Target, a maltose O-acetyltransferase domain protein from Lactobacillaceae: MTILNNVLIGMEKRGKRAGIPLIGSKVHIASGAVIVGKVKIGNNVLIAANSFVNFDVPDNSIVIGNKIIKNDKATDSYI

Starting nanobody, numbered sequentially along the chain: QVQLQESGGGLVQAGGSLRLSCAASGNILSSNANGWYRQAPGKEREFVAAILRGDRTYYADSVKGRFTISRDNAKNTVYLQMNSLKPEDTAVYYCASLASGYWGQGTQVTVSS

Folding the sequences together gives this model.
């Protein structure tokens, strides 16, 4: 797992997503990304710069902004 | 150490076209996920377009069909072709490396009605 500058990985205190993120293998989190709450980030996931993630991300994905794009080579250049 | 340099902005009438360029020092653009963001005054920076490994492209809904992102790996340069421009496209446009978060200085695009 690679985490770049100014990444926030944080807890939610209330609501449906109360808790902390669970993060899988081969995850690359680019600068300025925010991941909050009880969400599951799967394996082989790129979280692009400045993305905001308060949702589950399946395996083999690239997240850009708040959108999930399936990609089985998401982290091949970054692990 | 890595620097991204946007160019090609300017003033254009609605319905016109501009082509933005993003050049990088080093090889950061050639095989990575790259993109364009824009920021209008008083608004947050928003995603415009991305070009991913294997040259798959994705666009924000507001620009789909009008903008085209492309890449020239030999020149280490990413392009944004902007057609059918609207006043709502007025913003500073930023080139970015999506995986590392490097940003250019921005280039102003102004679309007059």
């Amino acid at each position: 797992m690679t985490i770049l500058n100014n990444v926030l990985i944080g807890m939610e205190k209330r609501g449906k997503r109360a808790g902390i993120p669970l993060i899988g293998s081969k995850v690359h989190i680019a600068s300025g990304a925010v991941i909050v709450g009880k969400v599951k980030i799967g394996n082989n996931v790129l979280i692009a710069a400045n993305s905001f993630v308060n949702f589950d991300v399946p395996d083999n994905s690239i997240v850009i902004g708040n959108k999930i794009i399936k990609n089985d080579k998401a982290t091949d250049s970054y692990i | 150490q890595v620097q991204l340099q946007e160019s090609g902005g300017g003033l254009v009438q609605a319905g016109g076209s501009l082509r933005l360029s993003c050049a990088a020092s080093g090889n950061i653009l050639s095989s990575n996920a790259n993109g364009w963001y824009r920021q209008a005054p008083g608004k947050e920076r928003e995603f415009v377009a991305a070009i991913l490994r294997g040259d798959r492209t994705y666009y924000a809904d507001s620009v789909k069909g009008r903008f085209t992102i492309s890449r020239d790996n030999a020149k280490n340069t990413v392009y944004l072709q902007m057609n059918s421009l609207k006043p709502e496209d007025t913003a500073v446009y930023y080139c970015a490396s999506l995986a590392s978060g490097y940003w250019g200085q921005g280039t102003q695009v102004t679309v007059s009605s």

All structures and binding effects described here are computed predictions, not laboratory measurements.

## L52F, Y58G and S100Q

The first variant combines L52F and Y58G in CDR2 with S100Q in CDR3. The model cannot place the starting nanobody reliably, so the original contacts are unknown.

Predicted affinity is lower. The variant's placement is also uncertain, leaving no structural explanation.

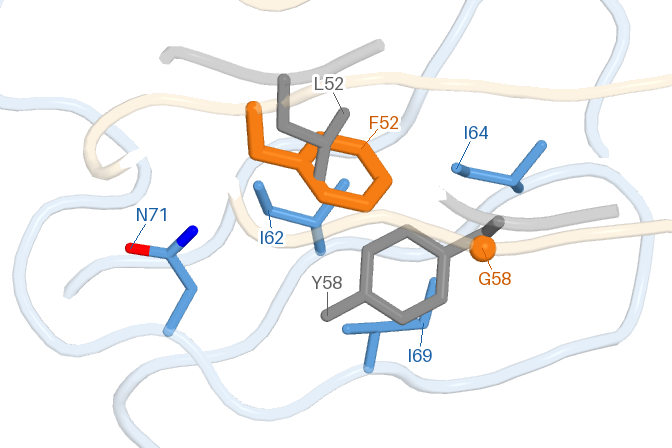
L52F and Y58G with target I62, I64, I69 and N71; close-ups show old side chains in gray, new ones in orange and target residues in blue. The close-ups each come from a single predicted structure, whose polar contacts are dashed; the discussion ignores those that don't recur across predictions.

## Y58R, S100H and G101L

Working from the same unplaced parent sequence, this variant pairs Y58R in CDR2 with S100H and G101L in CDR3.

By the model, it is less likely to bind. Again, no dependable binding mode emerges to show why.

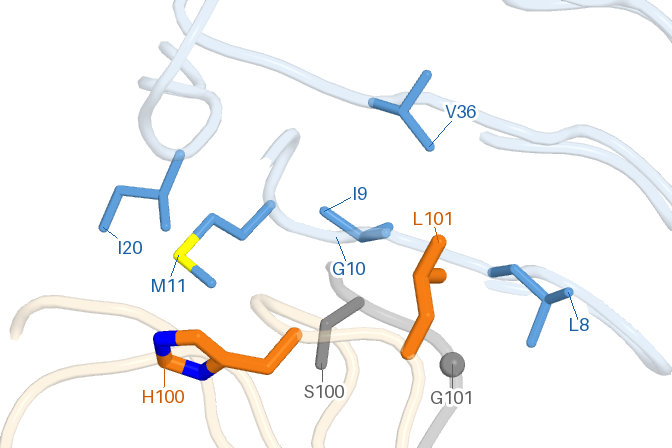
G101L and S100H with target L8, I9, G10, M11, I20 and V36, the parent overlaid on the variant's pose.

## R56L, Y58H and L98I

R56L and Y58H alter CDR2, while L98I alters CDR3. None of the old residues has a known partner.

Predicted affinity rises, and this becomes the parent sequence. An interface now appears: I98 rests against target A48 and I64 and forms a backbone-to-backbone hydrogen bond with A49. H58 lies against target I69, while L56 finds no consistent partner. Branched isoleucine plausibly suits this nonpolar patch, but the substitutions share the credit.

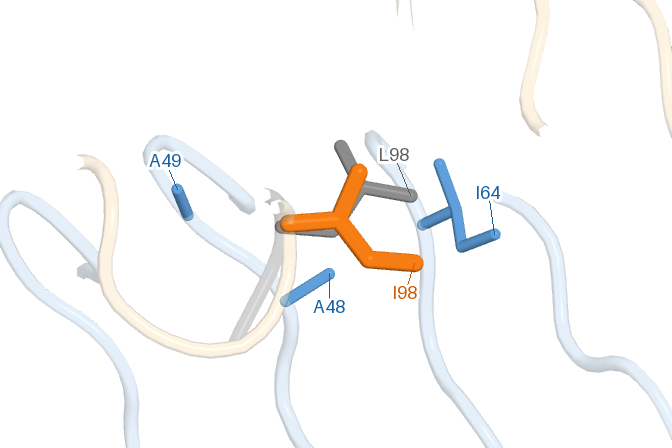
L98I with target A48, A49 and I64.

## R53I

R53I replaces a CDR2 arginine that lies against target Y78 and I79, its backbone hydrogen-bonded to that of I79.

The variant has lower predicted affinity. I53 merely grazes target S77. Arginine's long side chain may hold the loop against the target's C-terminal tail in a way that isoleucine cannot.

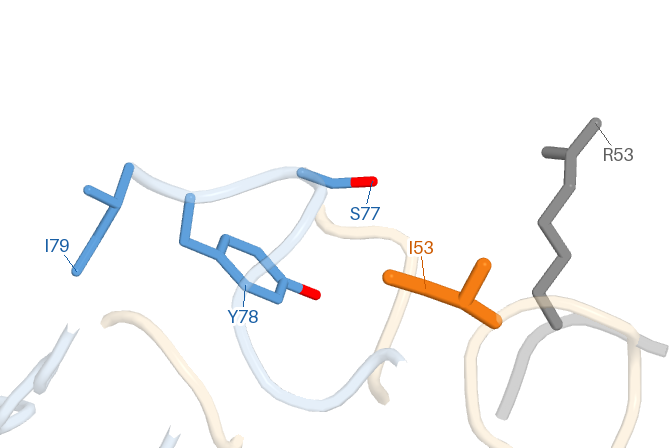
R53I with target S77, Y78 and I79.

## R53I, Y59S and I98V

Here R53I accompanies Y59S and I98V. In the parent sequence, R53 holds the target's tail, Y59 brushes target K67, and I98 contacts target A48, A49 and I64.

The model rates binding as less likely. I53 only skims target K73 and S77, and S59 has no steady partner. V98 keeps the backbone bond but no longer reaches target I64. R53I could account for the decline, given its effect alone.

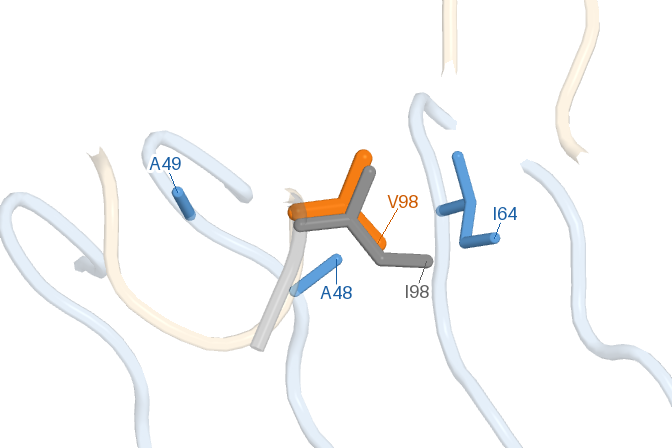
I98V with target A48, A49 and I64.

## A33N and I98V

A33N changes a CDR1 alanine that sits against target I79, and I98V shortens the side chain spanning target A48 and I64.

Predicted affinity is essentially unchanged, and the parent sequence stays. V98 again loses target I64, but N33 hydrogen-bonds to target Y78, binder R53 bonds to the backbone of target D76, and binder F47 meets target G65. These gains may offset the lost packing.

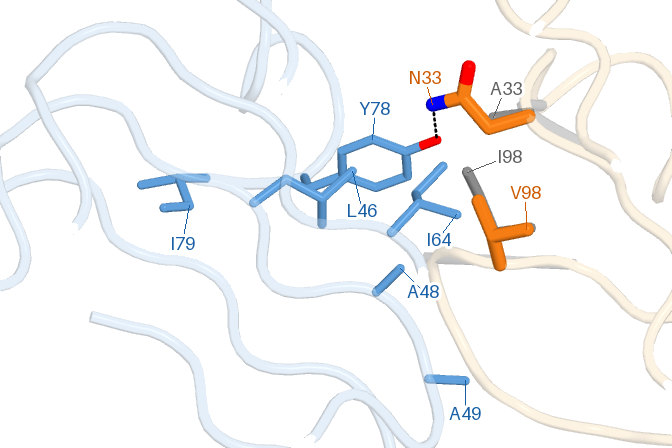
I98V and A33N with target L46, A48, A49, I64, Y78 and I79.

## L52Y and G101M

L52Y and G101M enlarge two lightly engaged residues. L52 brushes target I62, N71 and I79, and G101 brushes target S31 and A49.

This variant is much less likely to bind, by the model, which can no longer place it. Crowding at either position is a possible cause.

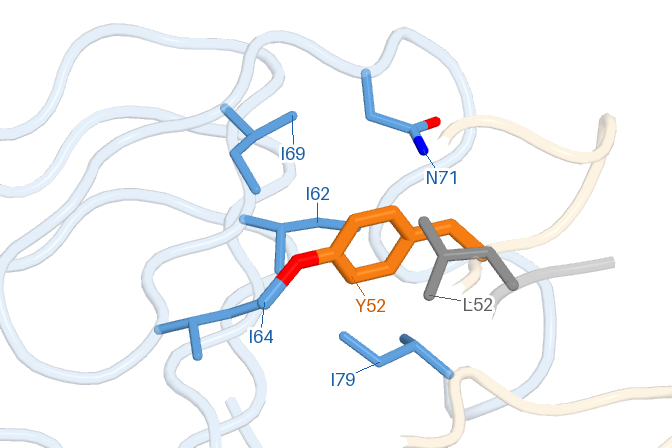
L52Y with target I62, I64, I69, N71 and I79.

## L52G and Y59F

L52G removes the side chain near target I62, N71 and I79. Y59F removes the hydroxyl from a residue grazing target K67.

Predicted affinity holds about level, so neither is kept. Both positions lose contact and the nanobody shifts. Binder Y37 trades its hydrogen bond to target A49 for packing against I64 and I69, which binder F47 and H58 vacate. The rearranged contacts seem to compensate.

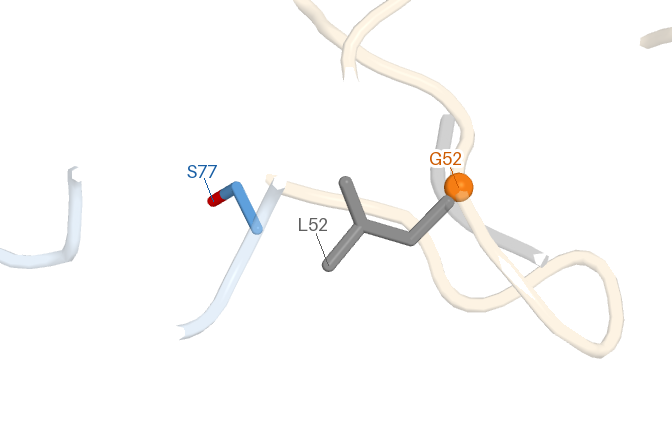
L52G with target S77, the parent overlaid on the variant's pose.

## R53I, H58M and A99Q

This variant combines R53I, H58M and A99Q. R53 contacts target Y78 and I79, H58 contacts target I69, and A99 nestles against target L46 with a backbone-mediated hydrogen bond to H28.

Predicted affinity falls sharply, and no reliable pose remains. The drop exceeds that of R53I alone, suggesting that M58, Q99 or both add to the cost.

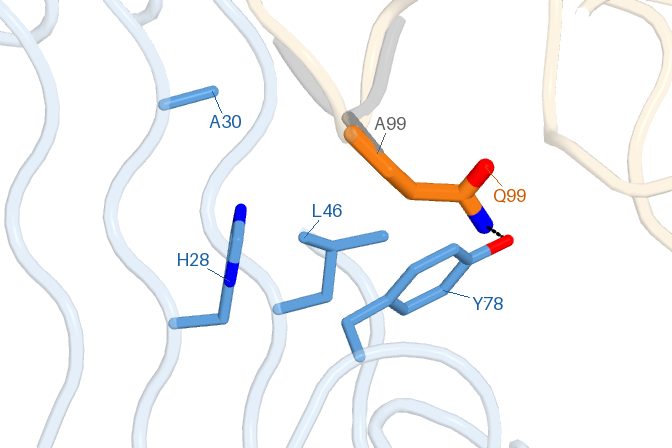
A99Q with target H28, A30, L46 and Y78.

## G101P

G101P replaces the flexible CDR3 glycine that lightly touches target S31 and A49.

The model finds this variant more likely to bind, and it becomes the parent sequence. P101 fits against both residues, and framework R45 gains a backbone-mediated hydrogen bond with target N50. Proline probably fills a small space while stiffening the loop.

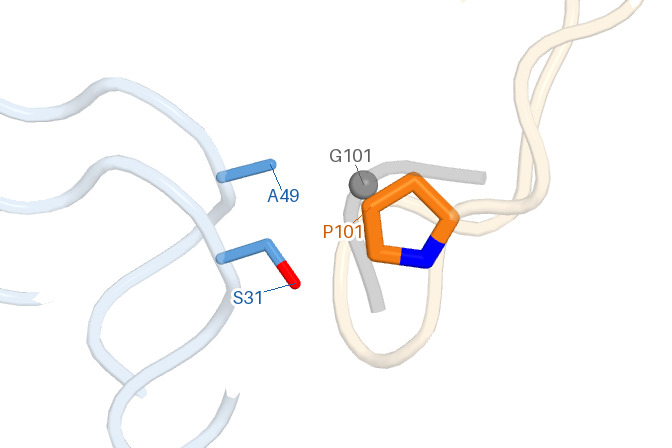
G101P with target S31 and A49.

## P101I

P101I exchanges the ring resting on target S31 and A49 for a branched side chain.

Predicted affinity is far lower. I101 retains only target S31. Binder Y37 stops packing against target A49, and binder R45 loses its bond to target N50. Hydrophobicity alone appears insufficient here.

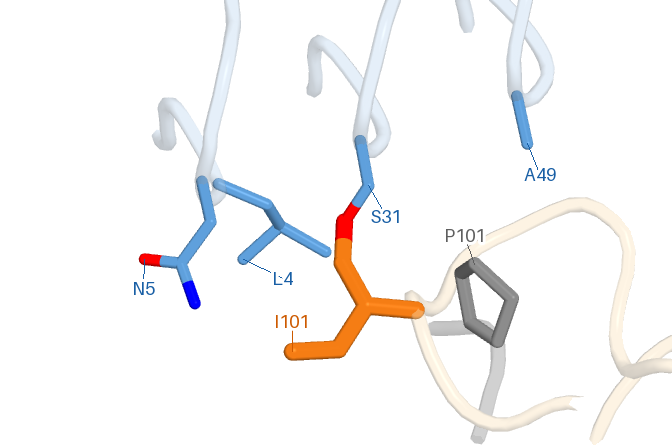
P101I with target L4, N5, S31 and A49.

## P101Y

P101Y puts an aromatic residue in place of the same proline, beside target S31 and A49.

By the model, binding becomes much less likely. Y101 contacts target N5 instead, and the same framework contacts disappear. Both replacements suggest that proline's compact shape or constrained backbone helps seat the neighboring framework.

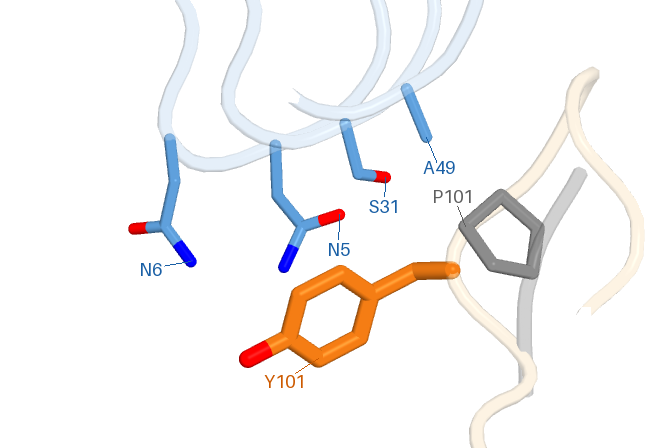
P101Y with target N5, N6, S31 and A49.

## H58N, I98L and S100Y

The substitutions are H58N, I98L and S100Y. H58 lies against target I69, I98 contacts target A48, A49 and I64, and S100 skims target L4 and H28.

A large drop in predicted affinity follows, with no trustworthy pose. Leucine also occupied position 98 in the earlier unplaced designs, which hints at a preference for isoleucine without isolating it.

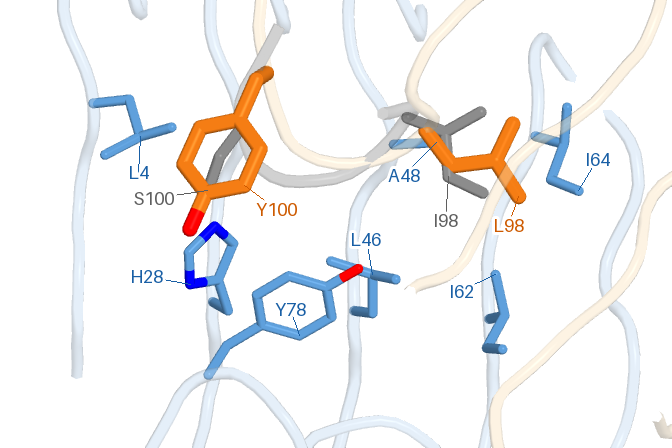
I98L and S100Y with target L4, H28, L46, A48, I62, I64 and Y78.

## L52W

L52W introduces the largest side chain where leucine just reaches target I62 and N71.

Predicted affinity is lower, even though W52 presses against target I62, I64 and I69. The contacts do not explain the decline, and added packing need not mean a better fit.

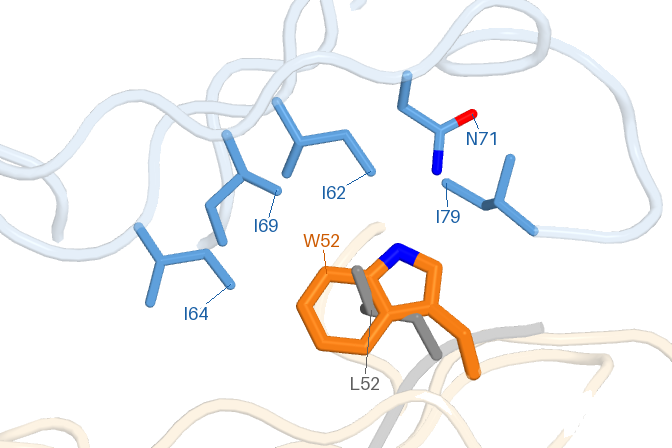
L52W with target I62, I64, I69, N71 and I79.

## S31G

S31G acts on the binder's own S31, a CDR1 residue in slight contact with target S77.

The variant is more likely to bind, by the model, and becomes the parent sequence. G31 only brushes target Y78 and I79, so direct contacts explain little. Glycine may let CDR1 settle more comfortably beside the tail.

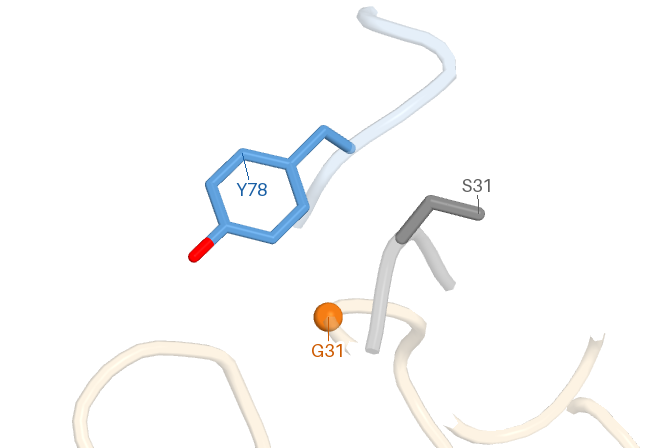
S31G with target Y78.

## R53A

R53A truncates the arginine that engages target Y78 and I79 but also sits near the similarly charged target K73.

Predicted affinity drops steeply. A53 has no lasting contact, and binder A33 loses target I79, although binder A99 picks up Y78. As with R53I, the backbone bond vanishes, suggesting that it depends on the side chain. Arginine's grip apparently outweighs any repulsion.

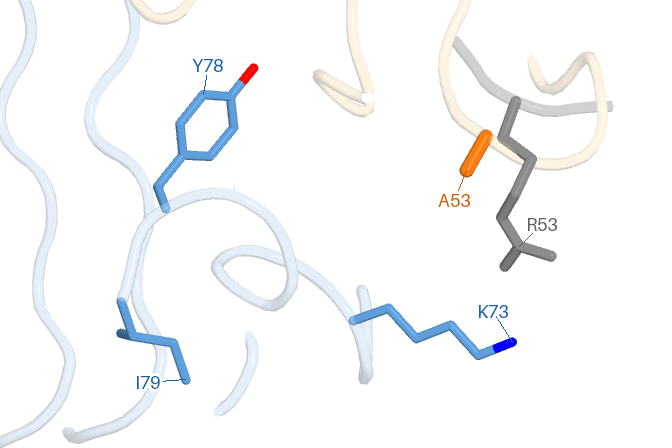
R53A with target K73, Y78 and I79.

## G31M and A99M

G31M and A99M replace two small residues. G31 grazes target Y78 and I79, while A99 contacts target L46 and H28.

The model makes binding far less likely. M31 has no steady partner, and M99 meets target A30 and L46 but loses the H28 bond. The pose shifts, separating binder Y37 from target A49 and moving binder A33 from target I79 to Y78. Added bulk at either site may be responsible.

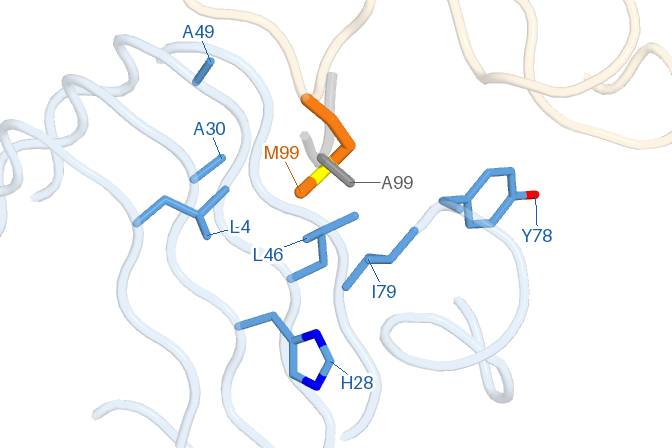
A99M with target L4, H28, A30, L46, A49, Y78 and I79.

## I98T and P101V

I98T and P101V both alter CDR3. I98 contacts target A48, A49 and I64, and P101 contacts target S31 and A49.

Predicted affinity is much lower, and the placement becomes uncertain. Threonine's hydroxyl may suit the nonpolar patch poorly, though losing proline was costly by itself in earlier variants.

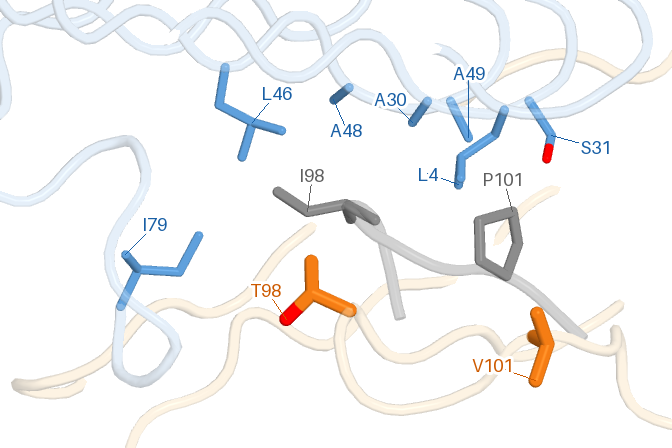
I98T and P101V with target L4, A30, S31, L46, A48, A49 and I79, the variant overlaid on the parent's pose.

## N32Q and A33L

N32Q and A33L lengthen adjacent CDR1 residues. N32 lightly touches target S77, Y78 and I79, and A33 rests against target I79.

Predicted affinity is higher, and both substitutions are kept. Q32 lies against target Y78, while L33 has no consistent target contact. Binder L52 and I98 now pack against target I79, and framework R71 hydrogen-bonds to target Y78, although binder H58 loses target I64. Together, the pair seems to seat the tail more snugly.

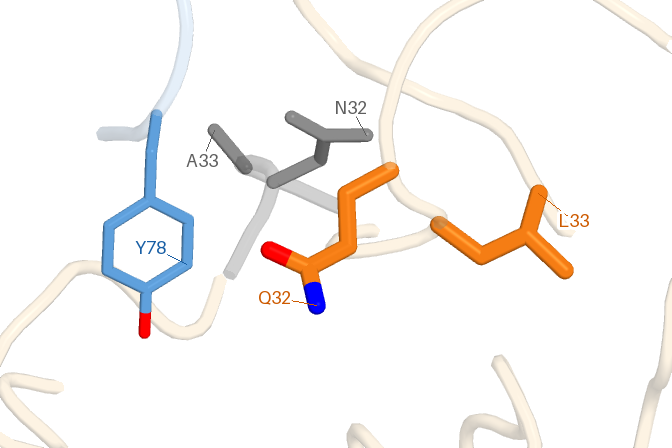
N32Q and A33L with target Y78, the parent overlaid on the variant's pose.

## What the target favors

The best design carries S31G, N32Q, A33L, R56L, Y58H, L98I and G101P. Its predicted affinity is far higher than the starting nanobody's, with moderate confidence in the modelled interface.

Final sequence: QVQLQESGGGLVQAGGSLRLSCAASGNILSGQLNGWYRQAPGKEREFVAAILRGDLTHYADSVKGRFTISRDNAKNTVYLQMNSLKPEDTAVYYCASIASPYWGQGTQVTVSS

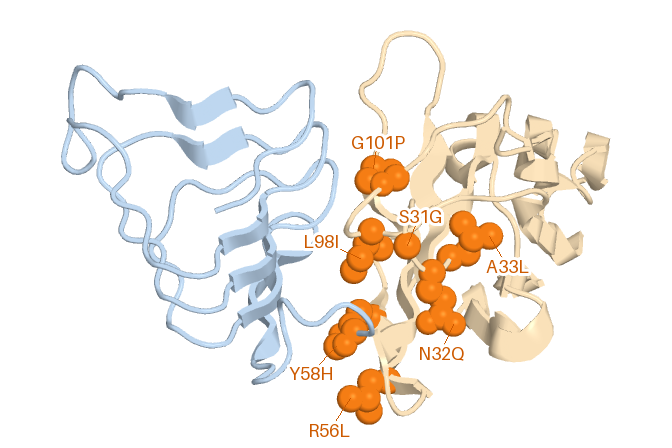
The final complex, with the target in pale blue, the binder in pale orange and side chains that differ from the start as orange spheres.

The predictions favor a compact CDR3. Branched, nonpolar I98 covers target A48, I64 and I79 and bonds to the A49 backbone. Small A99 fits beside target H28 and L46, and rigid P101 rests on target S31 and A49.

At the target's tail, Y78 and I79, they favor a long arginine at binder position 53, supported by Q32, L52 and R71, with glycine at 31. Around these sites, binder H58 covers target I69, while framework Y37, R45 and F47 meet target A49, N50 and I64, respectively. Binder D61 forms a salt bridge with target K67.

On the binder, the predictions argue against shortening R53, replacing P101 or putting an aromatic residue at 52. Enlarging A99 also looks unfavorable, although that evidence comes only from combined substitutions.